# A nanobody against UDP-N-acetylmuramoylalanine--D-glutamate ligase

A phenylalanine sits on one of the target's loops, ringed by a leucine and three aromatic side chains of the starting nanobody. The target is UDP-N-acetylmuramoylalanine--D-glutamate ligase from Bacillales, possibly just one domain of it. Nobody has measured binding here; every structure and outcome is a computer prediction.

Target sequence: MRPIIELCVNNVHQGTDQLMKRLAALPEVDVIEYGCLGNCGECFLFPYAYVNGEIVAAETAEQLYDVIMEQVREIQAWEQPDAD

Starting nanobody: QVQLVESGGGLVQAGGSLRLSCAASGYTSSINFMGWYRQAPGKERELVAGIFYINGFIYYADSVKGRFTISRDNAKNTVYLQMNSLKPEDTAVYYCAADTRPNPGYMYWGQGTQVTVSS

A model of the two together, with the target as the first chain:
């Protein structure tokens, strides 16, 4: 199953709009955008994302992309373990 | 279900130091972020410092950089906030918070601990 990347619509001021475009072009992930309306934790003032429900963050959106893709590779390795 | 309990608040003179602790219990293996927020009367709650467990990113608010240090002890599911060179404007209720799987954007909160910095 493809990893799900979740981005907050209010985080675009941290450069996540360009991040979302890069991720949406990839066949190996699904990208979902949602709001911080209601009982969300906080809209952080730095780029952040959820990868299969696990939060990651970075100082820049470019660094966050690398963090996200590291998590994606980790998840894909777990879903397709070595033949044992 | 995660419970967070803060300790270490109190009254201190300007220029002094305090160390806050936040102990997490319950389903702590689901925690991927822990942070300290503060709220002064009539102000919005603000993130002071936070640790993102997955990739190790640490955040500090500009107002506390160089004075506050967040750290954690994974063996005890505890995070600390070392607050040095305290100023009257640091006076607030400090809350520990945690983000857990699988509920993105949902935070567990402690009860808060009062920090009062007198001039």
């Amino acid at each position: 199953m493809r990893p799900i990347i979740e981005l907050c619509v209010n985080n675009v001021h941290q450069g996540t709009d360009q991040l979302m475009k890069r991720l949406a072009a990839l066949p190996e992930v699904d990208v979902i955008e949602y709001g911080c309306l209601g009982n969300c934790g906080e809209c952080f003032l730095f780029p952040y994302a959820y990868v299969n429900g696990e939060i990651v963050a970075a100082e820049t959106a470019e660094q966050l992309y690398d963090v996200i893709m590291e998590q994606v590779r980790e998840i894909q390795a777990w879903e397709q373990p070595d033949a044992d | 279900q995660v419970q967070l309990v803060e300790s270490g608040g109190g009254l201190v003179q300007a220029g002094g130091s305090l160390r806050l602790s936040c102990a997490a219990s319950g389903y702590t293996s689901s925690i991927n972020f822990m942070g300290w927020y503060r709220q002064a009367p009539g102000k919005e709650r603000e993130l002071v410092a936070g640790i993102f467990y997955i990739n190790g990113f640490i955040y500090y608010a500009d107002s506390v950089k160089g004075r506050f240090t967040i750290s954690r002890d994974n063996a005890k599911n505890t995070v600390y906030l070392q607050m040095n060179s305290l100023k009257p404007e640091d006076t607030a209720v400090y809350y520990c918070a945690a983000d857990t799987r699988p509920n993105p954007g949902y935070m567990y909160w402690g009860q808060g601990t009062q920090v009062t910095v007198s001039s």

Residues are numbered sequentially along each chain, not by an antibody scheme. Each round mutates the template, the best nanobody so far, and is judged against it.

## Around the target's Phe46 and Glu54

What is the predicted effect of F33G/R101Y on binding? Strongly negative. In the template, Phe33 in CDR1 rests on target Phe44, and Arg101 in CDR3 forms a salt bridge with target Glu54. The variant finds no reliable pose, and losing either the ring or the charge could be responsible.

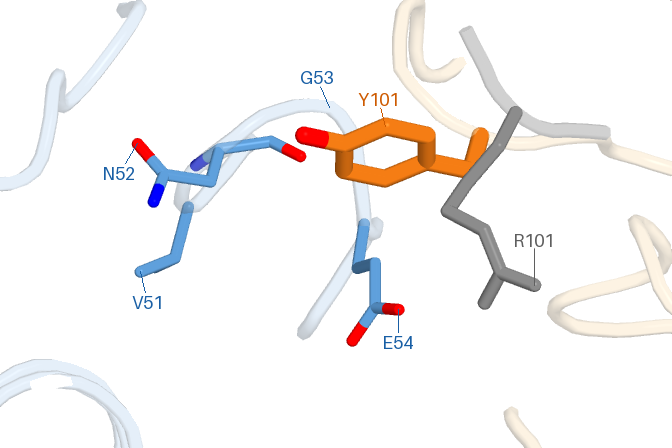
R101Y overlaid on the template's pose near target Gly53 and Glu54, with the old side chain gray, the new one orange and the target blue. Each close-up shows one of several predicted models, with close polar atoms joined by dashes; the description keeps to bonds found in a majority of the models.

Is predicted binding gained or reduced with F52V/Y59F? Reduced. Both sit in CDR2. Phe52 spans target Phe44, Phe46, Ile55 and Ala57, whereas valine reaches only Ile55 and Val56. Phe59 keeps target Phe46 and adds Leu45, so the smaller residue at 52 is the likelier cause.

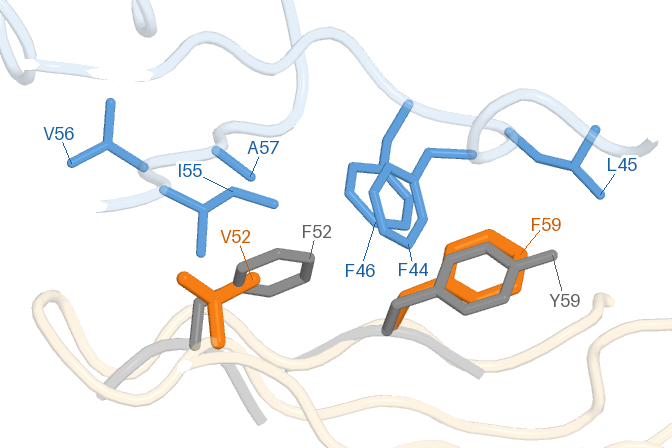
F52V/Y59F beside target Phe44, Leu45, Phe46 and Ile55.

Is F33Y/P104I predicted to strengthen or weaken binding? Strengthen it, and this becomes the template. Tyr33 keeps the contact with target Phe44. In CDR3, Pro104 touches only target Tyr50, while isoleucine also reaches Glu6 and Tyr34. Framework Tyr37 gains a hydrogen bond to the backbone of target Gly41. Broader packing plausibly helps, although the binder's Asp99 now lies near the like-charged target Glu42.

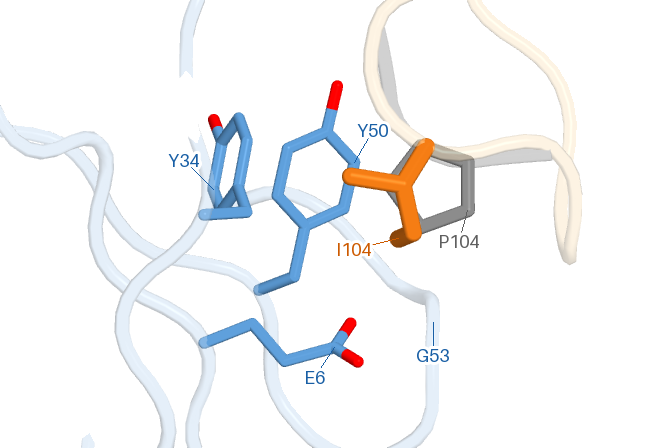
P104I beside target Glu6, Tyr34 and Tyr50.

Weaker or stronger, by prediction: the binder with N55D/Y59F? Much weaker, with no dependable pose. Asn55 in CDR2 lies against target Val56 and Val67 and hydrogen-bonds to the backbone of Ala57. Aspartate puts a charge beside those valines and cannot donate a side-chain hydrogen bond. Y59F was compatible with a pose earlier, so suspicion falls on Asp55.

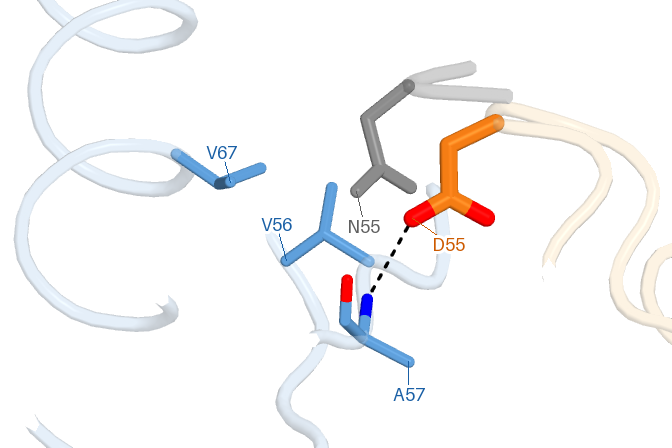
N55D beside target Val56, Ala57 and Val67.

## Around the target's Tyr50 and the neighboring strand

Does D99E/I104M improve the modelled fit? No, predicted binding is about the same. In CDR3, Glu99 keeps aspartate's hydrogen bond to target Tyr50 and no longer crowds Glu42. Met104, however, trades target Glu6, Tyr34 and Tyr50 for Leu37. Gains and losses may cancel.

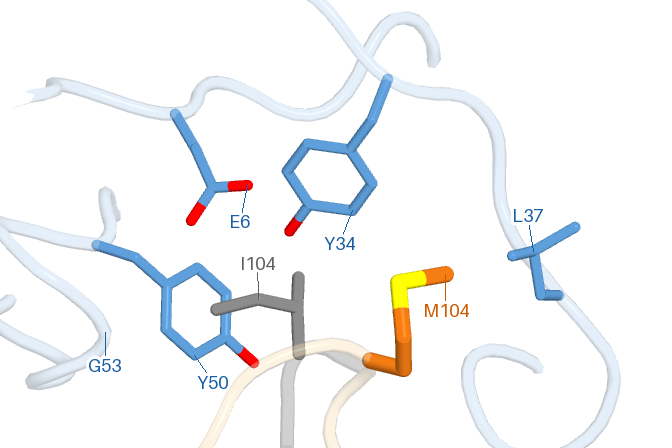
I104M among target Glu6, Tyr34, Leu37 and Tyr50.

What does N32Q/I104P do to predicted binding? Very little. In CDR1, the longer Gln32 adds hydrogen bonds to the backbone of target Gly53 and Ile55. Pro104 gives up target Glu6 and Tyr34, keeping only Tyr50. One change may offset the other.

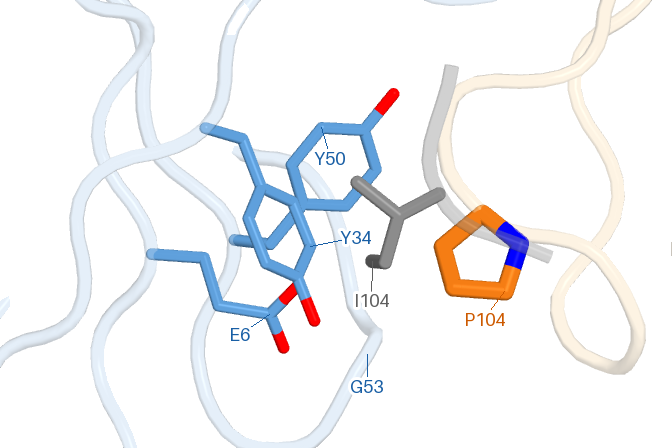
I104P near target Glu6, Tyr34 and Tyr50.

Is binding expected to be gained or reduced with I54K/I104P? Reduced. Lys54 in CDR2 touches the same target residues as isoleucine (Glu54, Val56 and Gln71) but forms no salt bridge. Pro104 again retreats to target Tyr50, and the binder's Tyr37 loses target Gly41. Reduced packing, uncompensated this time, may explain the decline.

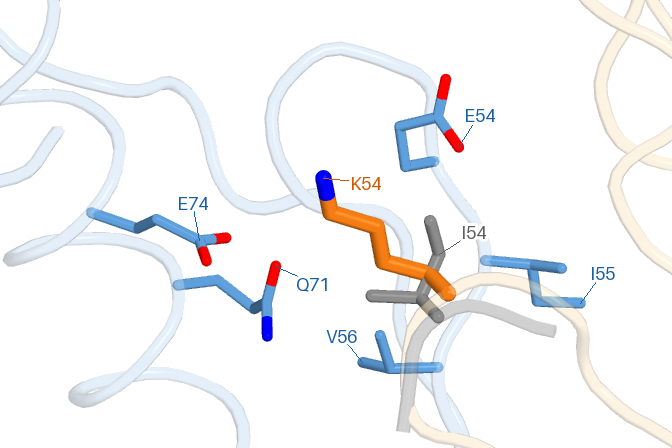
I54K beside target Glu54, Val56 and Gln71.

## From the target's Glu42 to its Ala57

Is P102D/M107Y predicted to strengthen or weaken binding? Strengthen it, so both CDR3 mutations enter the template. Position 102 makes no lasting contact before or after. Met107 lies against target Gly41 and Glu42, whereas tyrosine packs on Asn39 and hydrogen-bonds to Glu42. The binder's Tyr37 switches its hydrogen bond to that glutamate too, while Tyr33 leaves target Phe44. Two hydroxyls serving one carboxylate is a plausible gain, though Asp102 might contribute indirectly.

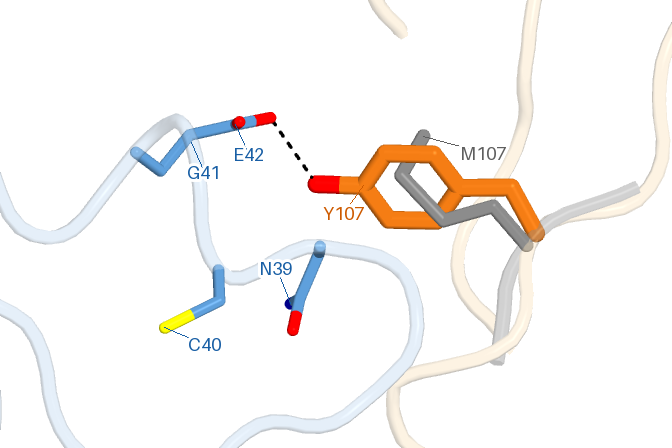
M107Y beside target Asn39, Gly41 and Glu42.

Weaker or stronger in the model: Y33K/Y59R? Far weaker, with no trustworthy pose. Tyr33 only grazes the target by now, but Tyr59 covers target Leu45 and Phe46. A charged arginine probably suits that greasy patch poorly, although Lys33 may share the blame.

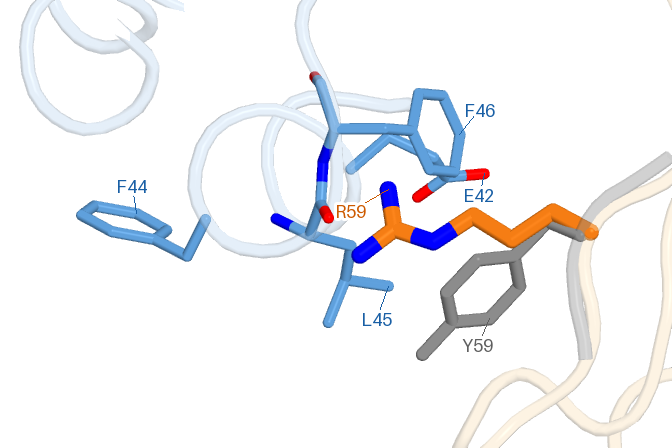
Y59R overlaid on the template's pose near target Leu45 and Phe46.

Does I54V/G105N improve the computed fit? No, predicted binding worsens. Val54 keeps isoleucine's partners. Gly105 in CDR3 uses its backbone to hydrogen-bond with target Gly38, Asn39 and Tyr50, and asparagine replaces this network with one bond to Asn39 and packing on Leu37. Neighboring Tyr106 and Tyr107 lose contacts too, suggesting that a side chain here displaces the loop.

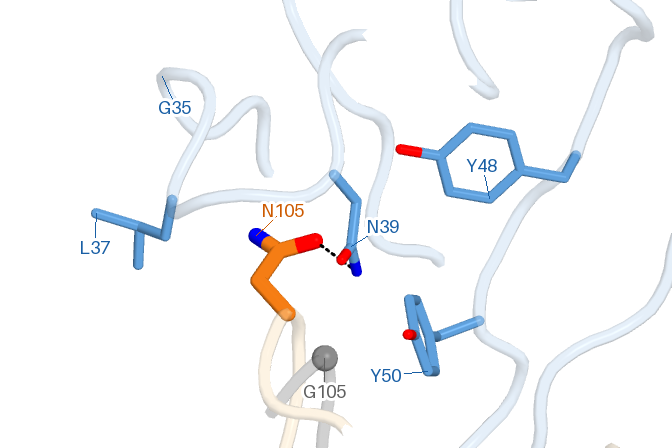
G105N near target Leu37, Asn39 and Tyr50.

What is the predicted effect of N32S/N55L? Sharply negative, and no convincing pose emerges. Asn32 touches target Ile55 in the template. Leu55 might suit the target's Val56 and Val67, but its side chain cannot hydrogen-bond to Ala57. Together with N55D, this suggests that the amide matters, though neither mutation is tested alone.

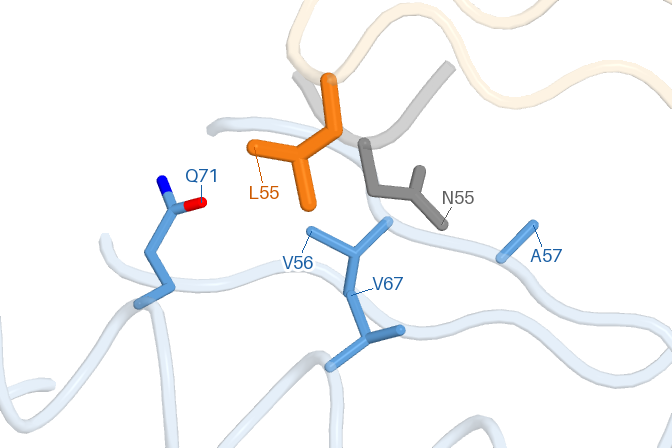
N55L beside target Val56, Ala57 and Val67.

Is modelled binding gained or reduced with F52R/D99S? Greatly reduced, leaving no reliable pose. Arginine brings a charge to where Phe52 meets the nonpolar target residues Phe46, Ile55 and Ala57. That looks the likelier problem, although serine may also lose Asp99's bond to target Tyr50.

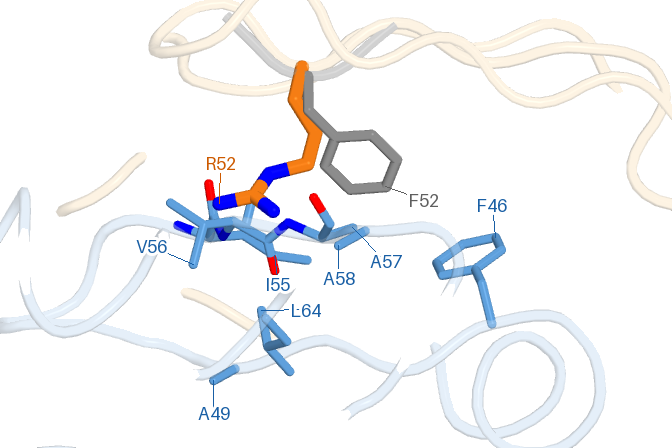
F52R overlaid on the template's pose near target Phe46, Ile55 and Ala57.

Is N32S/Y107F predicted to strengthen or weaken binding? Weaken it. Ser32 touches target Glu54 instead of Ile55. Phe107, lacking a hydroxyl, lies on target Gly41, Glu42 and Phe44, and both tyrosine hydrogen bonds to Glu42 vanish. New packing on Phe44 apparently cannot replace them.

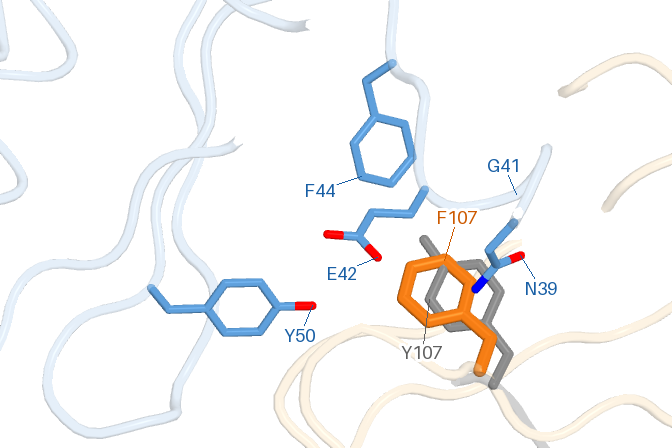
Y107F near target Asn39, Gly41, Glu42 and Phe44.

Weaker or stronger, as computed: F52P/I104M? Much weaker, without a credible pose. Ile104 lies on target Tyr50 and Gly53 in this template, but methionine there was tolerated earlier. Proline is the stronger suspect, since it removes the ring against target Phe46 and may distort CDR2.

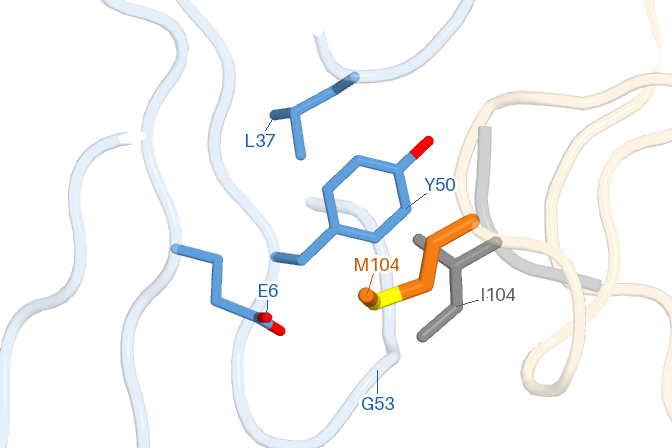
I104M near target Glu6, Leu37, Tyr50 and Gly53.

## CDR3 and the contacts flanking it

Does D99G/I104M improve the modelled fit? Yes, predicted binding improves, and the template takes both mutations. Gly99 gives up the hydrogen bond to target Tyr50, while Met104 spreads across Glu6, Tyr34 and Tyr50. Methionine brought no gain alongside Glu99 on an earlier template, so context seems to matter. Glycine may free the loop or remove a charge unwelcome near target Glu42.

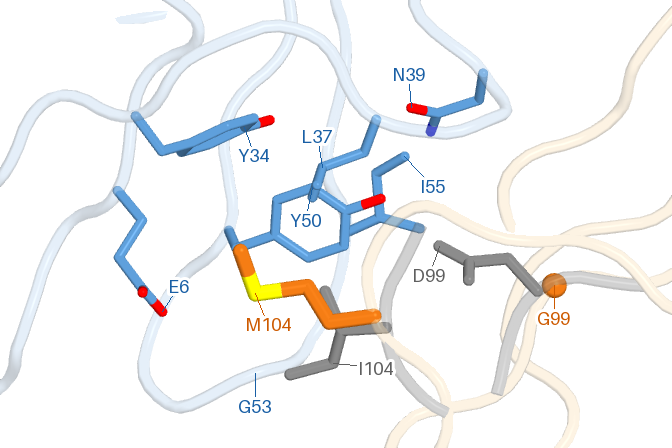
D99G/I104M near target Glu6, Tyr34 and Tyr50.

What is the expected effect of N32T/Y107R on binding? Negative. Thr32 loses asparagine's hydrogen bond to target Glu54 and hardly reaches the surface. Arg107 might seem a natural partner for target Glu42, yet it bonds to Asn39 instead. Both lost bonds plausibly count.

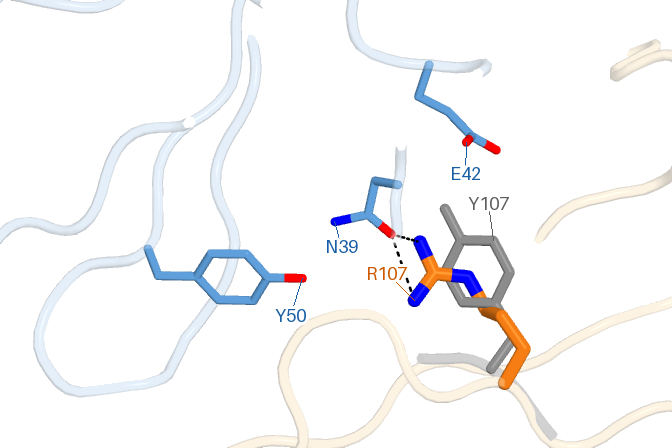
Y107R near target Asn39, Glu42 and Tyr50.

Is predicted binding gained or reduced with R101D/Y106I? Greatly reduced. Asp101 turns the salt bridge with target Glu54 into a meeting of like charges. In CDR3, Tyr106 covers target Leu37 and Gly38, whereas isoleucine makes no stable contact. Repulsion and lost packing probably compound each other.

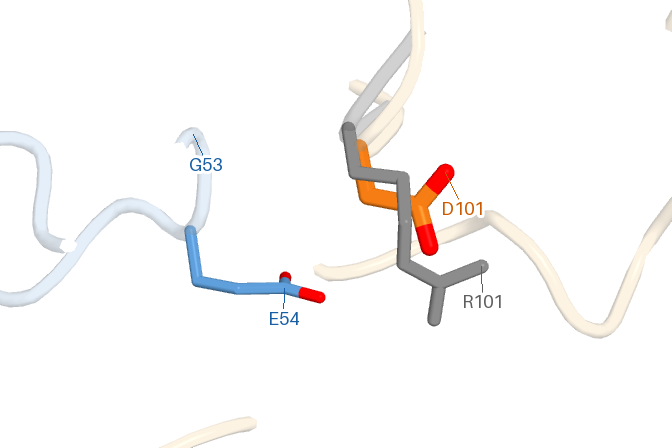
R101D beside target Gly53 and Glu54.

Is Y33D/F57L predicted to strengthen or weaken binding? Weaken it greatly, with no dependable pose. Phe57 in CDR2 spans target Phe46, Ala57, Ala58 and Glu59, a stretch that leucine may be too small to cover. Tyr33 only brushes target Ile55, but aspartate there adds charge facing an acidic target, so either could be at fault.

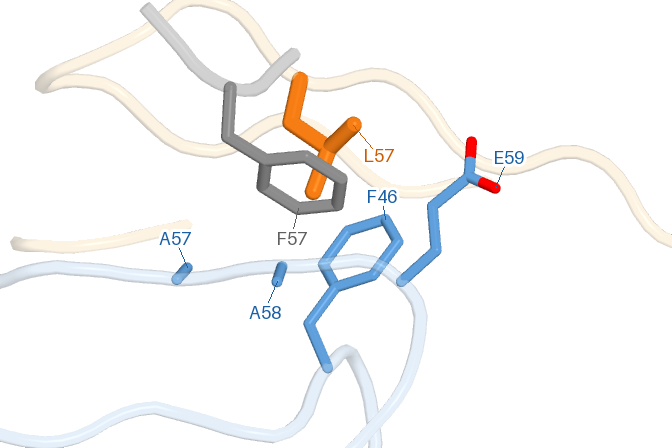
F57L beside target Phe46, Ala57, Ala58 and Glu59.

Weaker or stronger, by prediction: Y106F/Y107W? Weaker. Phe106 leaves target Leu37 and Gly38 and just skims Asn39. Trp107 settles on target Gly41, Glu42 and Phe44 without a hydrogen bond, much as phenylalanine did. A ring alone seems insufficient here.

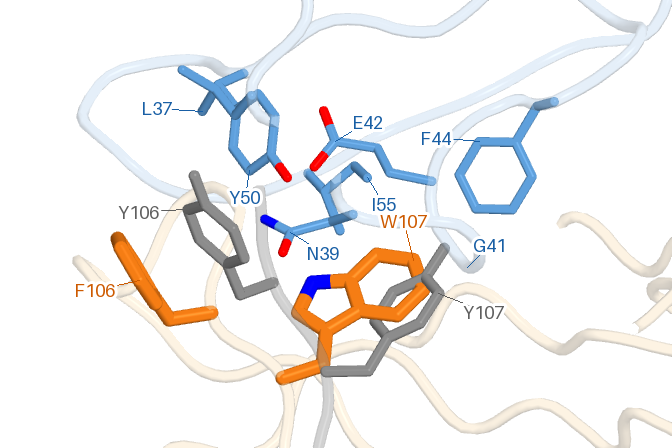
Y106F/Y107W near target Leu37, Asn39, Glu42 and Phe44.

## The whole interface

The best design carries F33Y, D99G, P102D, P104M and M107Y. Its predicted binding is far better than the starting nanobody's, and its interface is modelled with confidence.

Its sequence: QVQLVESGGGLVQAGGSLRLSCAASGYTSSINYMGWYRQAPGKERELVAGIFYINGFIYYADSVKGRFTISRDNAKNTVYLQMNSLKPEDTAVYYCAAGTRDNMGYYYWGQGTQVTVSS

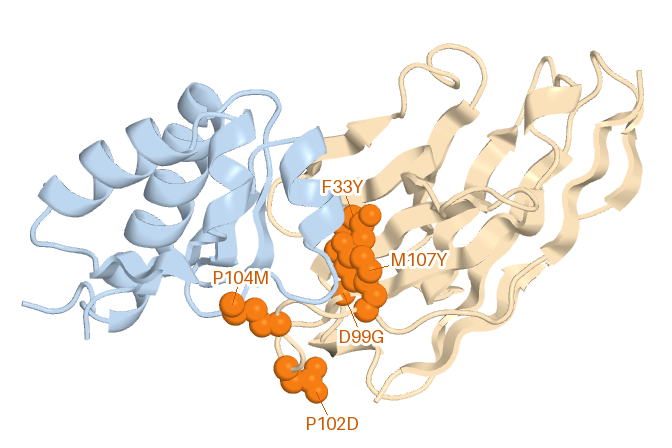
The final complex, with the target pale blue, the binder pale orange and side chains that differ from the start as orange spheres.

Mutations always came in pairs, so preferences at single positions are inferences. The predictions favor aromatic residues at binder positions 52, 57 and 59 around target Phe46, supported by Leu47. Along the target's strand, they favor Asn55 bonding to the Ala57 backbone, Ile54 against Val56, and Arg101 and an amide at 32 beside Glu54.

On the other side, they favor Gly105 for backbone hydrogen bonds, Tyr106 over target Leu37 and Gly38, and tyrosines at 37 and 107 bonding to target Glu42. A hydrophobic side chain at 104 suits target Tyr34 and Tyr50, with methionine doing best alongside Gly99.

They disfavor charged or smaller residues around target Phe46, an acid facing target Glu54, a side chain at binder position 105, and replacements for Asn55 or Tyr107 that give up their hydrogen bonds.